# Mutational analysis of a minibinder against ribonuclease VapC

This site on the bacterial ribonuclease VapC poses a mixed chemical problem. Acidic side chains, which are costly to remove from water without polar partners, lie beside aromatic and aliphatic ones that offer a surface for hydrophobic packing. A 67-residue minibinder must accommodate both on one largely helical face.

Target sequence: MVLVDSSVWIDYFNGVPTAECDALDTLLGNELVLIGDLILTEVLQGFRTDAAYRQARTLLEPLTLCRLGGRKIALAAADHYRYLRRRGVTVRKTIDVIIASYCLLHDVELLHVDRDFDAIEQHLGLRVHRLV

Starting binder: MNKYSKYSDEELIWIKRRLKQGPSFLLFKELERRGLLSEEEKKKFEKMPYSKEIEKILKELEEIKKQ

Here is the predicted structure of the unmutated complex.
């Protein structure tokens, strides 16, 4: 199972021709995709027409939902942020540390296009979905 | 160019006809870009869930192409 970051979802729905979007399309066809609750909000809030919103919502609603909130993940994310900061790495968005912490705790691969996750992979061992 | 760009129009129509539900978003966009969707199909597919068997259909097409 692969958790897909908002950046990949946004590119996917915008029709951006990237290898990450092709990988997402394949993962969807093999029923291997997880979506986070906060990711669902971030993706859906960006649609400007009702037609695009409904189409995206029809695709996203059947997916297995991961609860990114809660005490265990919140504490892990705080610890991970402080750990990275001590090593000179500042993740700009709190949601990215939360997403990564979920993936680390549940041994879930992440599909992303955000350089902040590269640093988390390097320093914390975040598993990233490989494009093949 | 997305993963469906490599298929001919005839191959994309062949794939579309075998879907039990809606196309993936990328397949929908490629069909739309090529003018291979009627207005009725566009409205229908906007409300349909993604077909789970699309990767199976792609494999079947590749096997046919080997013959």
């Amino acid at each position: 199972m692969v958790l897909v970051d908002s950046s990949v979802w946004i590119d996917y729905f915008n029709g951006v021709p990237t290898a990450e979007c092709d990988a997402l399309d394949t993962l969807l066809g093999n029923e291997l995709v997880l979506i986070g609750d906060l990711i669902l909000t971030e993706v859906l809030q960006g649609f400007r027409t009702d037609a695009a919103y409904r189409q995206a919502r029809t695709l996203l609603e059947p997916l297995t939902l991961c609860r990114l909130g809660g005490r265990k993940i919140a504490l892990a994310a705080a610890d991970h942020y402080r750990y990275l900061r001590r090593r000179g790495v500042t993740v700009r968005k709190t949601i990215d540390v939360i997403i990564a912490s979920y993936c680390l705790l549940h041994d879930v691969e992440l599909l992303h296009v955000d350089r902040d996750f590269d640093a988390i992979e390097q320093h914390l061992g975040l598993r990233v979905h490989r494009l093949v | 160019m997305n993963k469906y760009s490599k298929y001919s129009d005839e191959e994309l129509i062949w794939i579309k006809r075998r879907l039990k539900q809606g196309p993936s978003f990328l397949l929908f966009k490629e069909l739309e870009r090529r003018g291979l969707l009627s207005e009725e199909e566009k409205k229908k597919f906007e409300k349909m869930p993604y077909s789970k068997e699309i990767e199976k259909i792609l494999k079947e097409l590749e096997e046919i192409k080997k013959q």

All structures and binding effects described here come from computation, and none is a laboratory measurement. Each round mutates the best binder so far, called the parent, and compares the variant with it.

## Round 1

Ser24Ala, Phe25Ala and Met48Tyr enter together. Binder Ser24 hydrogen-bonds to target Asp25, Phe25 packs against target Tyr12, Phe13 and Gln55, and Met48 grazes target Thr58.

In predicted binding, the variant is severely impaired, and the parent stands. No reliable complex emerges. Removing a hydroxyl and an aromatic ring probably weakens both the polar and hydrophobic attachments, although the effects cannot be separated.

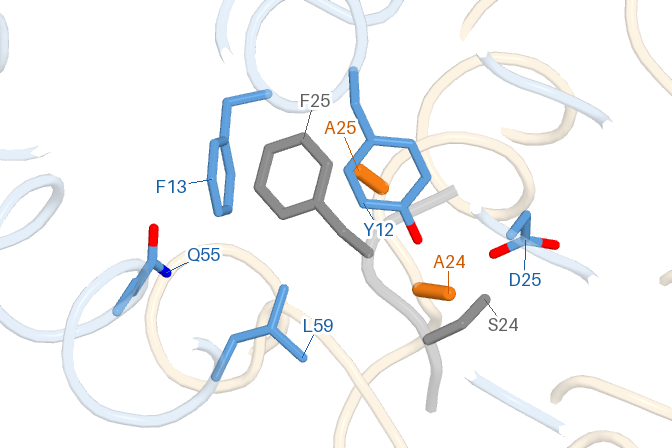
Phe25Ala and Ser24Ala near target Tyr12, Phe13, Asp25 and Gln55, with old side chains gray, new ones orange and target residues blue. Each close-up shows one of several predicted models, with close polar atoms joined by dashes; the text goes by what most predictions agree on, which may be fewer bonds.

## Round 2

Leu26Met and Phe28Tyr alter the binder's second helix, where Leu26 rests on target Tyr12 and Asp25, and Phe28 brushes target Gln55.

When the pair is introduced into the parent, predicted binding declines sharply, so neither is kept. The variant's placement is uncertain. Flexible methionine may fill the space less well than branched leucine, but the added tyrosine hydroxyl could also be responsible.

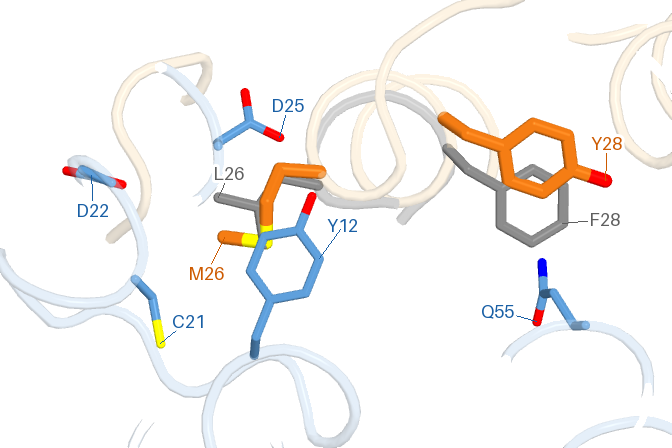
Leu26Met and Phe28Tyr with target Tyr12, Asp25 and Gln55.

## Round 3

The mutations are Lys3Arg and Phe25Trp. Binder Lys3 forms a salt bridge with target Asp25, a backbone hydrogen bond with Asp22 and a hydrogen bond with Thr26. Phe25 lies against target Tyr12, Phe13 and Gln55.

Together they are predicted to help binding, and the variant becomes the parent. Arg3 keeps the lysine's interactions and also packs on target Thr26. Trp25 extends to target Phe47, Ala56 and Leu59 and hydrogen-bonds to the Phe13 backbone. Binder Glu55 also no longer sits near the like charge of target Asp25. Any of these changes could contribute.

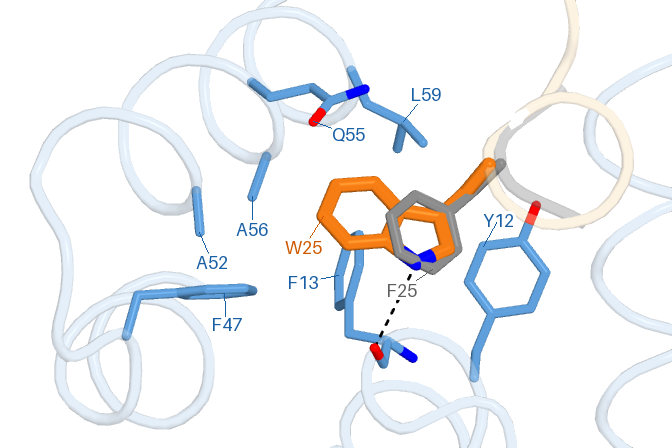
Phe25Trp among target Tyr12, Phe13, Phe47, Gln55, Ala56 and Leu59.

## Round 4

Lys47Gln, Pro49His and Tyr50Ile span the end of the third helix and the following loop. Binder Lys47 and Pro49 skim target Thr58, while Tyr50 packs against target Leu28 and Leu59.

The set appears to hurt predicted binding badly and is discarded. The model cannot dock the variant with confidence. Isoleucine may lack the reach of the tyrosine ring, or the loop may change shape.

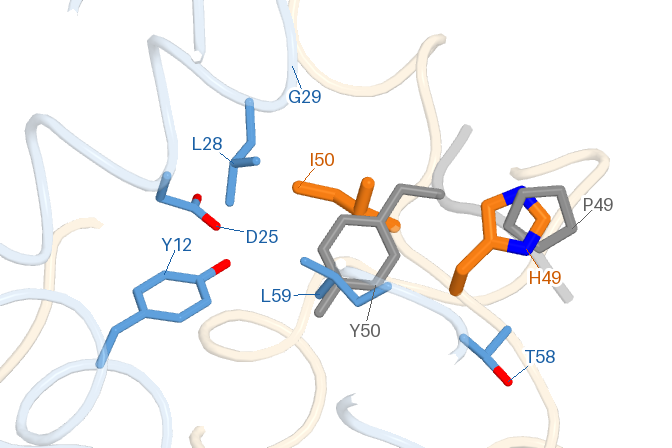
Tyr50Ile and Pro49His near target Leu28, Thr58 and Leu59.

## Round 5

Tyr4Phe removes a hydroxyl from a binder residue that packs on and hydrogen-bonds to target Asp25. Lys52Glu reverses a charge in the fourth helix that lies against target Glu31.

Predicted binding goes down steeply, and the parent is retained. No dependable pose is found. A lost hydrogen bond and repulsion between neighboring glutamates are both plausible causes.

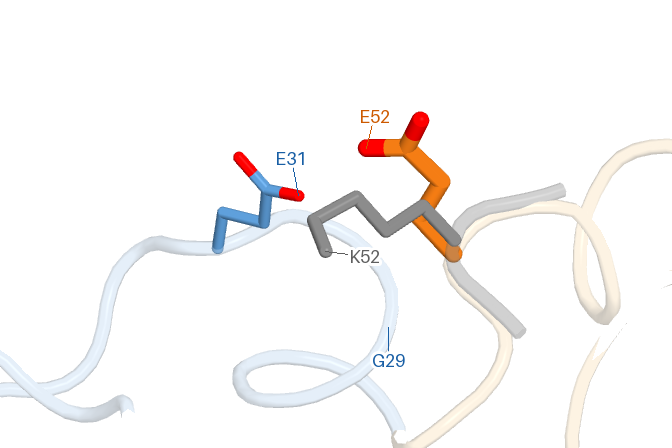
Lys52Glu with target Gly29 and Glu31.

## Round 6

Asn2Tyr, Glu46Arg and Glu55His are combined. Binder Asn2 lightly touches target Asp22, Glu46 packs on target Gln55, and Glu55 lies against target Thr26 and Gly29.

In terms of computed binding, this variant is greatly impaired and is dropped. Its position on the target is unresolved, and the original contacts do not reveal which mutation is responsible.

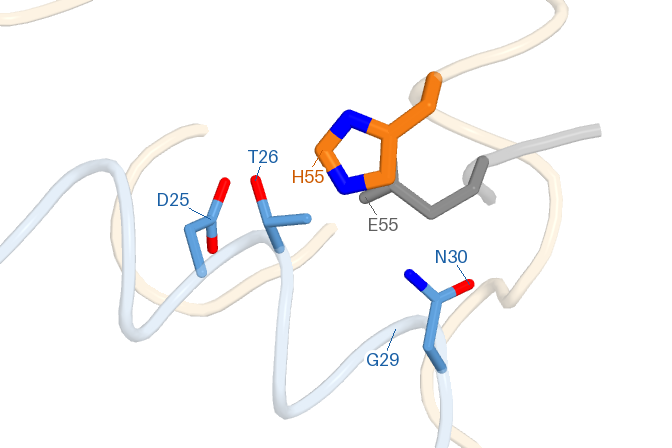
Glu55His near target Asp25, Thr26, Gly29 and Asn30.

## Round 7

Tyr4Lys replaces the binder tyrosine that hydrogen-bonds to and packs on target Asp25. It is paired with Phe28Tyr, at a position in glancing contact with target Gln55.

With these mutations in the parent, modelled binding declines markedly, and both are rejected. No credible arrangement results. Lysine complements aspartate in charge but may not reproduce the tyrosine's geometry. Phe28Tyr, shared with round 2, is also a suspect.

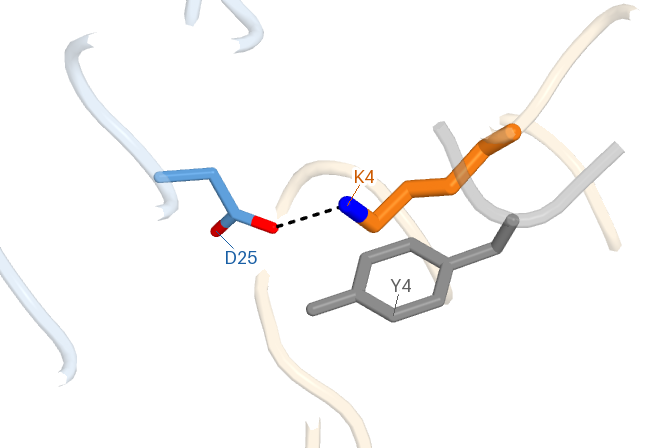
Tyr4Lys beside target Asp25.

## Round 8

Tyr4Phe, Phe28Arg and Tyr50Arg change aromatic residues of the binder. Tyr4 hydrogen-bonds to target Asp25, Phe28 grazes target Gln55, and Tyr50 covers target Leu28 and Leu59.

This combination is expected to hurt binding and is not adopted. Phe4 only brushes target Asp25, and Arg28 remains marginal at Gln55. Arg50 keeps target Leu28 but loses Leu59, while binder Trp25 loses target Ala56. The lost hydrogen bond and thinner packing probably account for the decline. Because a pose survives here, Tyr4Phe alone seems unlikely to explain round 5.

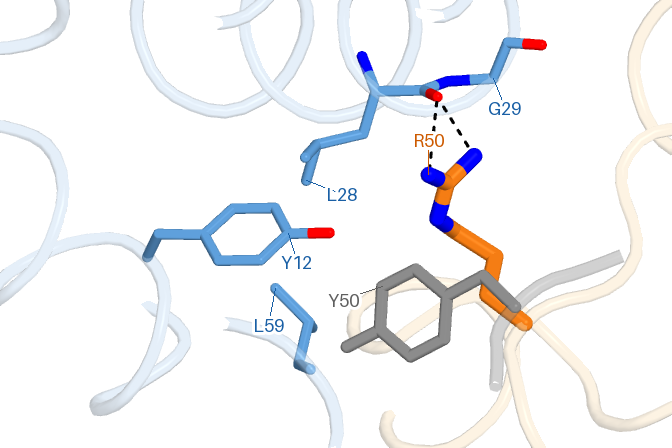
Tyr50Arg near target Tyr12, Leu28 and Leu59.

## Round 9

Ser24Asp and Leu26Val affect the start of the second helix. Binder Ser24 hydrogen-bonds to target Asp25, and Leu26 packs against that aspartate and target Tyr12.

The pair appears highly damaging to predicted binding, leaving the parent in place. The complex cannot be modelled reliably. Asp24 would face another carboxylate, while valine is shorter than leucine and less suited to a helix.

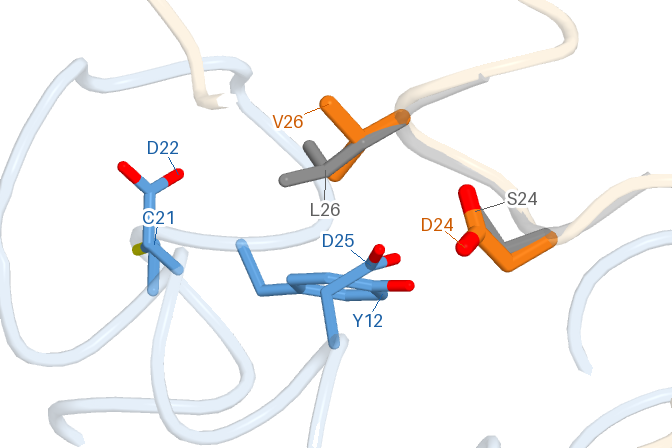
Leu26Val and Ser24Asp on the parent's pose, near target Tyr12 and Asp25.

## Round 10

Leu26Arg changes the binder leucine lying on target Tyr12 and Asp25, and Glu46Val changes the glutamate against target Gln55.

Computed binding falls substantially, and neither mutation is carried forward. No trustworthy pose remains. Despite the acidic residues nearby, position 26 may need a compact hydrophobic group more than a positive charge, though Val46 could share the blame.

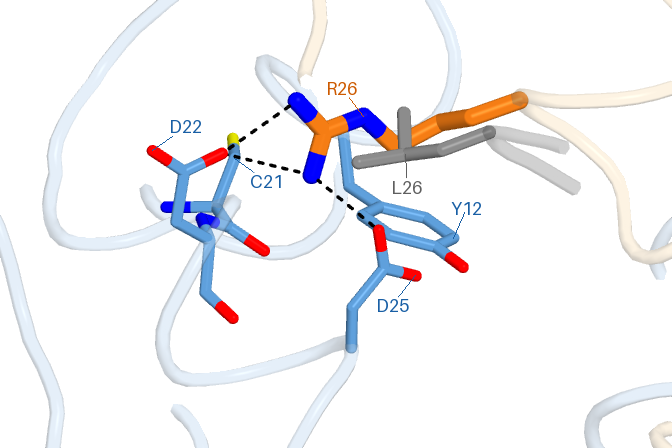
Leu26Arg near target Tyr12, Asp22 and Asp25.

## Round 11

Met48Asn and Pro49Ile lie in the loop before the fourth helix, where both original residues make only slight contact with target Thr58.

Predicted binding is improved, and this variant becomes the parent. Asn48 has no persistent target contact, and Ile49 just reaches target Leu59. Binder Ser51 gains packing on target Leu28, whereas Tyr50 loses target Leu59 and Trp25 loses target Ala56. The loop may settle more favorably, but this exchange of contacts does not clearly explain the gain.

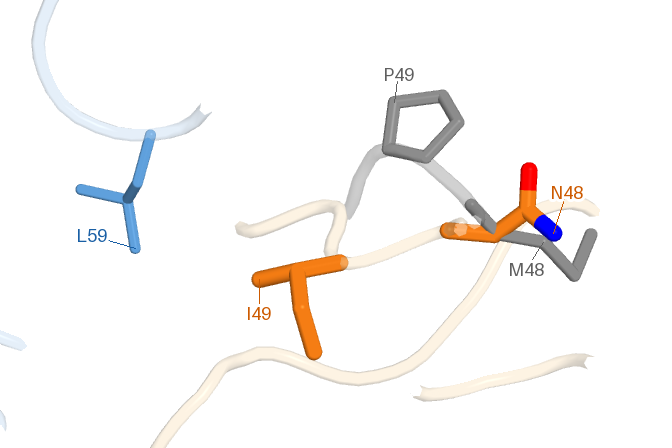
Pro49Ile and Met48Asn near target Leu59, with the earlier binder overlaid on the new pose.

## Round 12

The mutations are Phe28Met, Glu46Ser and Ser51Gly. Binder Phe28 now has no stable target contact, Glu46 skims target Gln55, and Ser51 packs on target Leu28.

When they are introduced, predicted binding declines severely, and the parent is kept. The binder has no well-defined placement. Glycine would remove the side chain touching target Leu28 and may loosen the fourth helix, while Phe28 could matter to the binder's own fold.

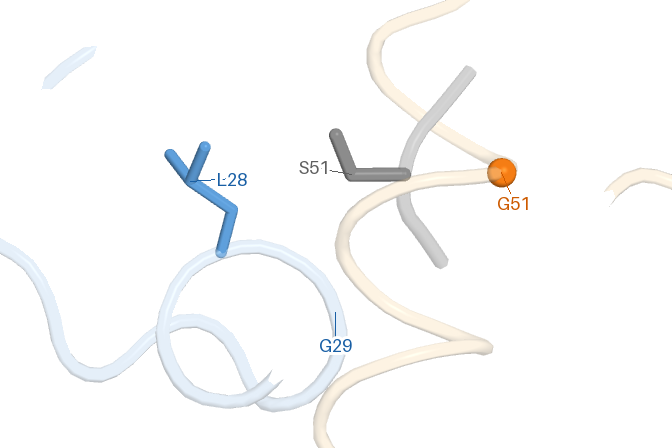
Ser51Gly on the parent's pose, beside target Leu28 and Gly29.

## Round 13

Lys47Leu and Ile54Thr lie in the third and fourth helices. Neither original residue touches the target consistently.

The pair is predicted to help binding, and both mutations pass into the new parent. Neither new side chain makes a lasting target contact, although binder Arg3 regains packing on target Thr26, which had lapsed. The contacts explain little here, and the effect may be indirect.

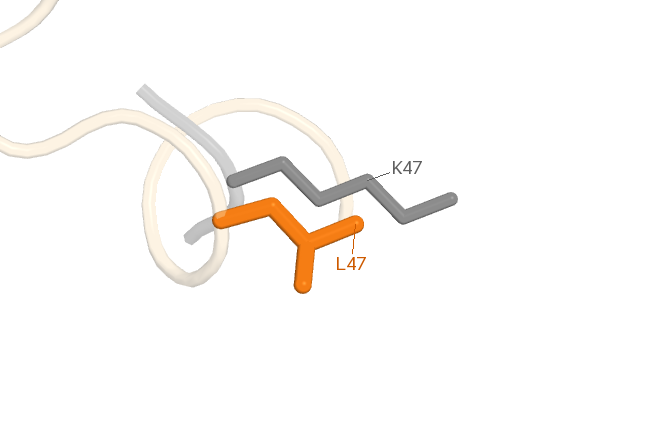
Lys47Leu, with no target residue close enough to be drawn.

## Round 14

Met1Ala shortens the binder's first residue, which grazes target Pro17. Glu46Val replaces a residue that now makes a backbone hydrogen bond with target Gln55.

The pair appears to hurt computed binding and is set aside. Ala1 still brushes target Pro17, while Val46 packs on target Gln55 without the hydrogen bond. Valine's β-branching may disturb the local helix geometry, though its effect is not isolated.

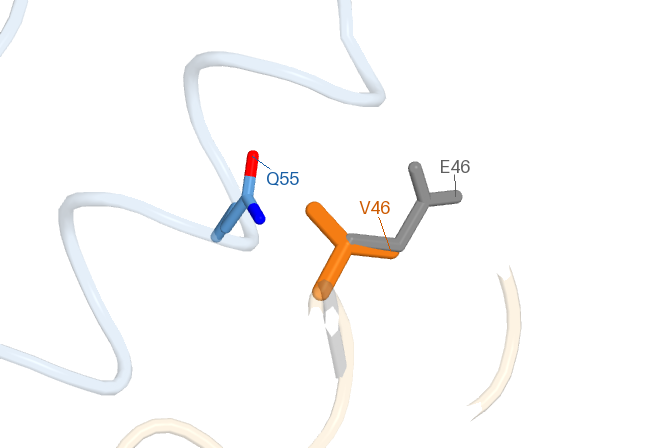
Glu46Val beside target Gln55.

## Round 15

Arg3Thr and Ser24Val change binder residues that converge on target Asp25. Arg3 forms a salt bridge with it and also engages target Asp22 and Thr26, while Ser24 supplies a hydrogen bond.

Expected binding drops sharply, so the parent remains. No convincing complex is obtained. Threonine lacks arginine's charge and reach, and valine has no hydroxyl, which probably leaves the target carboxylate short of partners.

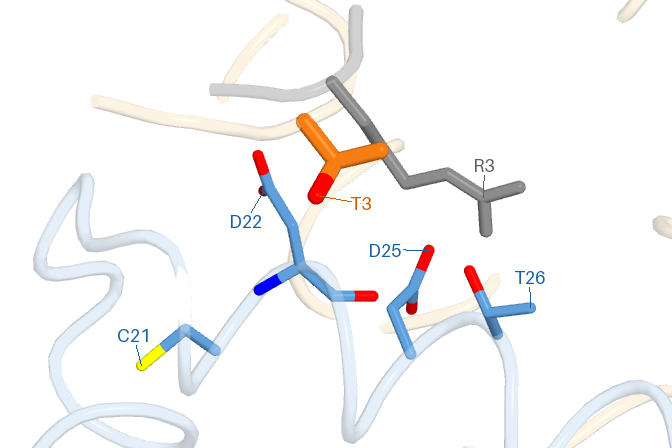
Arg3Thr on the parent's pose, near target Asp22, Asp25 and Thr26.

## Round 16

Asn2Met is combined with Leu26Gln. Binder Asn2 packs against target Pro17, and Leu26 against target Tyr12 and Asp25.

The variant's predicted binding is strongly impaired, and it is rejected. Gln26 keeps the leucine's neighbors, Met2 adds target Thr18, and binder Leu47 reaches target Arg54. However, binder Trp25 loses a hydrogen bond that it makes in the parent to the target Tyr12 backbone. Burying a polar amide in place of leucine may cost more than the added contacts return.

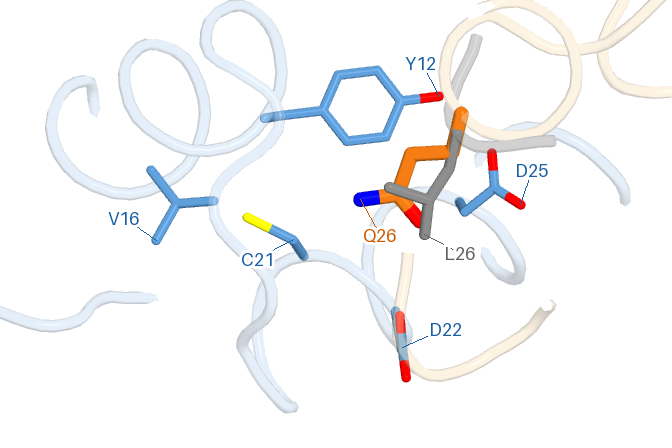
Leu26Gln among target Tyr12, Val16, Cys21, Asp22 and Asp25.

## Round 17

Arg3Glu reverses the binder charge that engages target Asp22, Asp25 and Thr26. Trp25Phe replaces an indole that packs on target Tyr12 and Phe13 and hydrogen-bonds to their backbone.

Introducing both into the parent greatly reduces modelled binding, and neither is retained. The docking is unreliable. Since phenylalanine is compatible with the starting complex, repulsion between Glu3 and the target aspartates is the likelier cause.

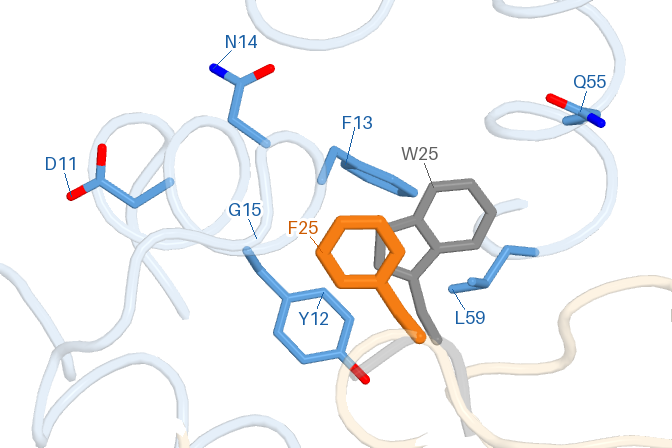
Trp25Phe on the parent's pose, near target Tyr12, Phe13, Gln55 and Leu59.

## Round 18

The mutations are Trp25Leu, Glu46Ala and Lys52Tyr. Binder Trp25 packs on target Tyr12 and Phe13 and hydrogen-bonds to their backbone, Glu46 makes a backbone hydrogen bond with target Gln55, and Lys52 forms a salt bridge with target Glu31.

The set is predicted to help binding and yields the new parent. Leu25 keeps the aromatic neighbors but gives up the hydrogen bonds, while binder Lys29 now bonds to the target Phe13 backbone. Ala46 preserves the bond to target Gln55, and Tyr52 packs on target Glu31 without a salt bridge. Neither the indole nor that ion pair therefore appears essential, although no single mutation can be credited.

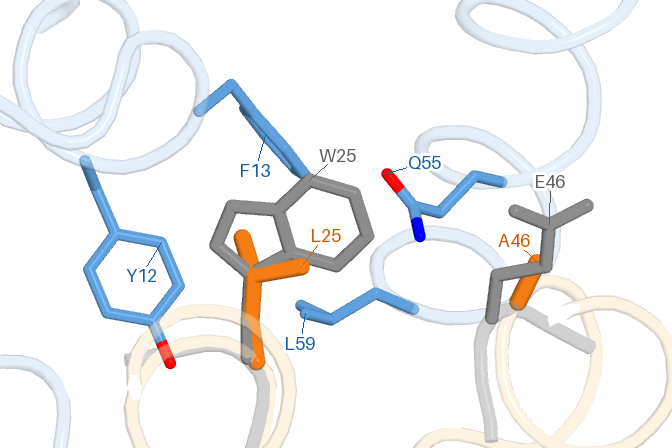
Trp25Leu and Glu46Ala with target Tyr12, Phe13, Gln55 and Leu59.

## Round 19

Ser51Met and Glu55His alter the fourth helix. Binder Ser51 rests on target Leu28, while Glu55 packs on target Gly29 and is again near the like charge of target Asp25.

Predicted binding goes down heavily, and the parent stands. The variant cannot be placed with confidence. Methionine may crowd target Leu28, and Glu55His, also present in round 6, may fit poorly despite removing a repulsive charge.

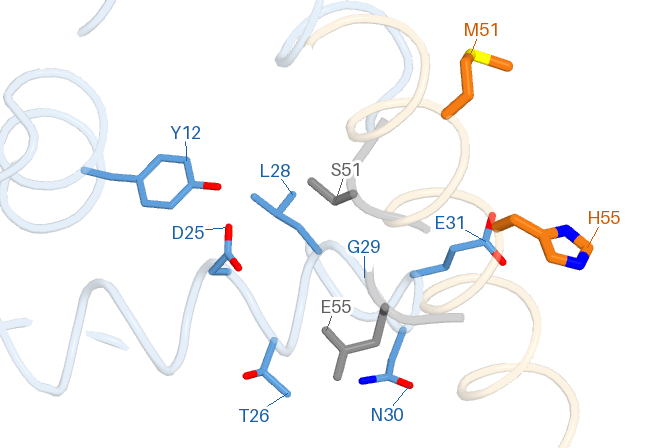
Glu55His and Ser51Met on the parent's pose, near target Asp25, Leu28 and Gly29.

## The final design and what the target favors

The best design is the round 18 variant: MNRYSKYSDEELIWIKRRLKQGPSLLLFKELERRGLLSEEEKKKFALNIYSYETEKILKELEEIKKQ

Relative to the start, it carries Lys3Arg, Phe25Leu, Glu46Ala, Lys47Leu, Met48Asn, Pro49Ile, Lys52Tyr and Ile54Thr. Its predicted binding is far better, and its interface is modelled with confidence.

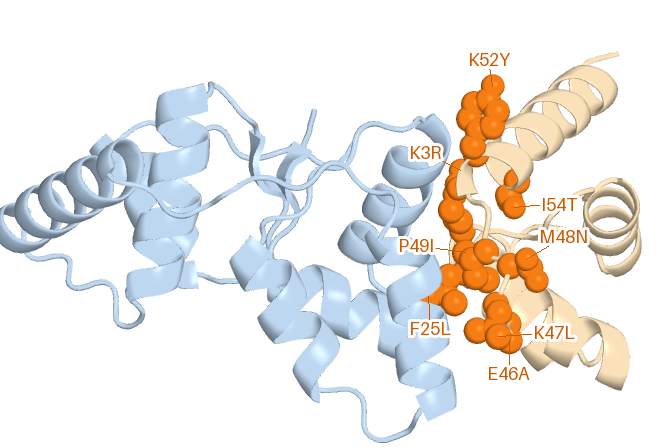
The final complex, with the target pale blue, the binder pale orange and side chains that differ from the start as orange spheres.

The predictions favor surrounding target Asp25 with a long cationic side chain at binder position 3 and hydroxyl groups at Tyr4 and Ser24. Beside this polar cluster, target Tyr12 and Phe13 take hydrophobic residues. Binder position 25 accommodates phenylalanine, tryptophan or leucine, whereas every variant replacing Leu26 fares far worse. Binder Lys29 supplies a hydrogen bond to the target Phe13 backbone.

Further along, the favored design uses small Ala46 for a backbone hydrogen bond with target Gln55, Leu47 against target Arg54 and Gln55, and Ile49 against target Leu59. On the binder's fourth helix, Ser51 meets target Leu28, Tyr52 packs on target Glu31, Glu55 lies against target Gly29, and Lys59 hydrogen-bonds to target Asn30.

Because every round combines mutations, individual preferences remain inferences. The predictions argue against acidic residues at binder positions 3, 24 and 52, removal of the hydroxyls at 4 and 24, polar replacements at 26, valine at 46, glycine or methionine at 51, and histidine at 55.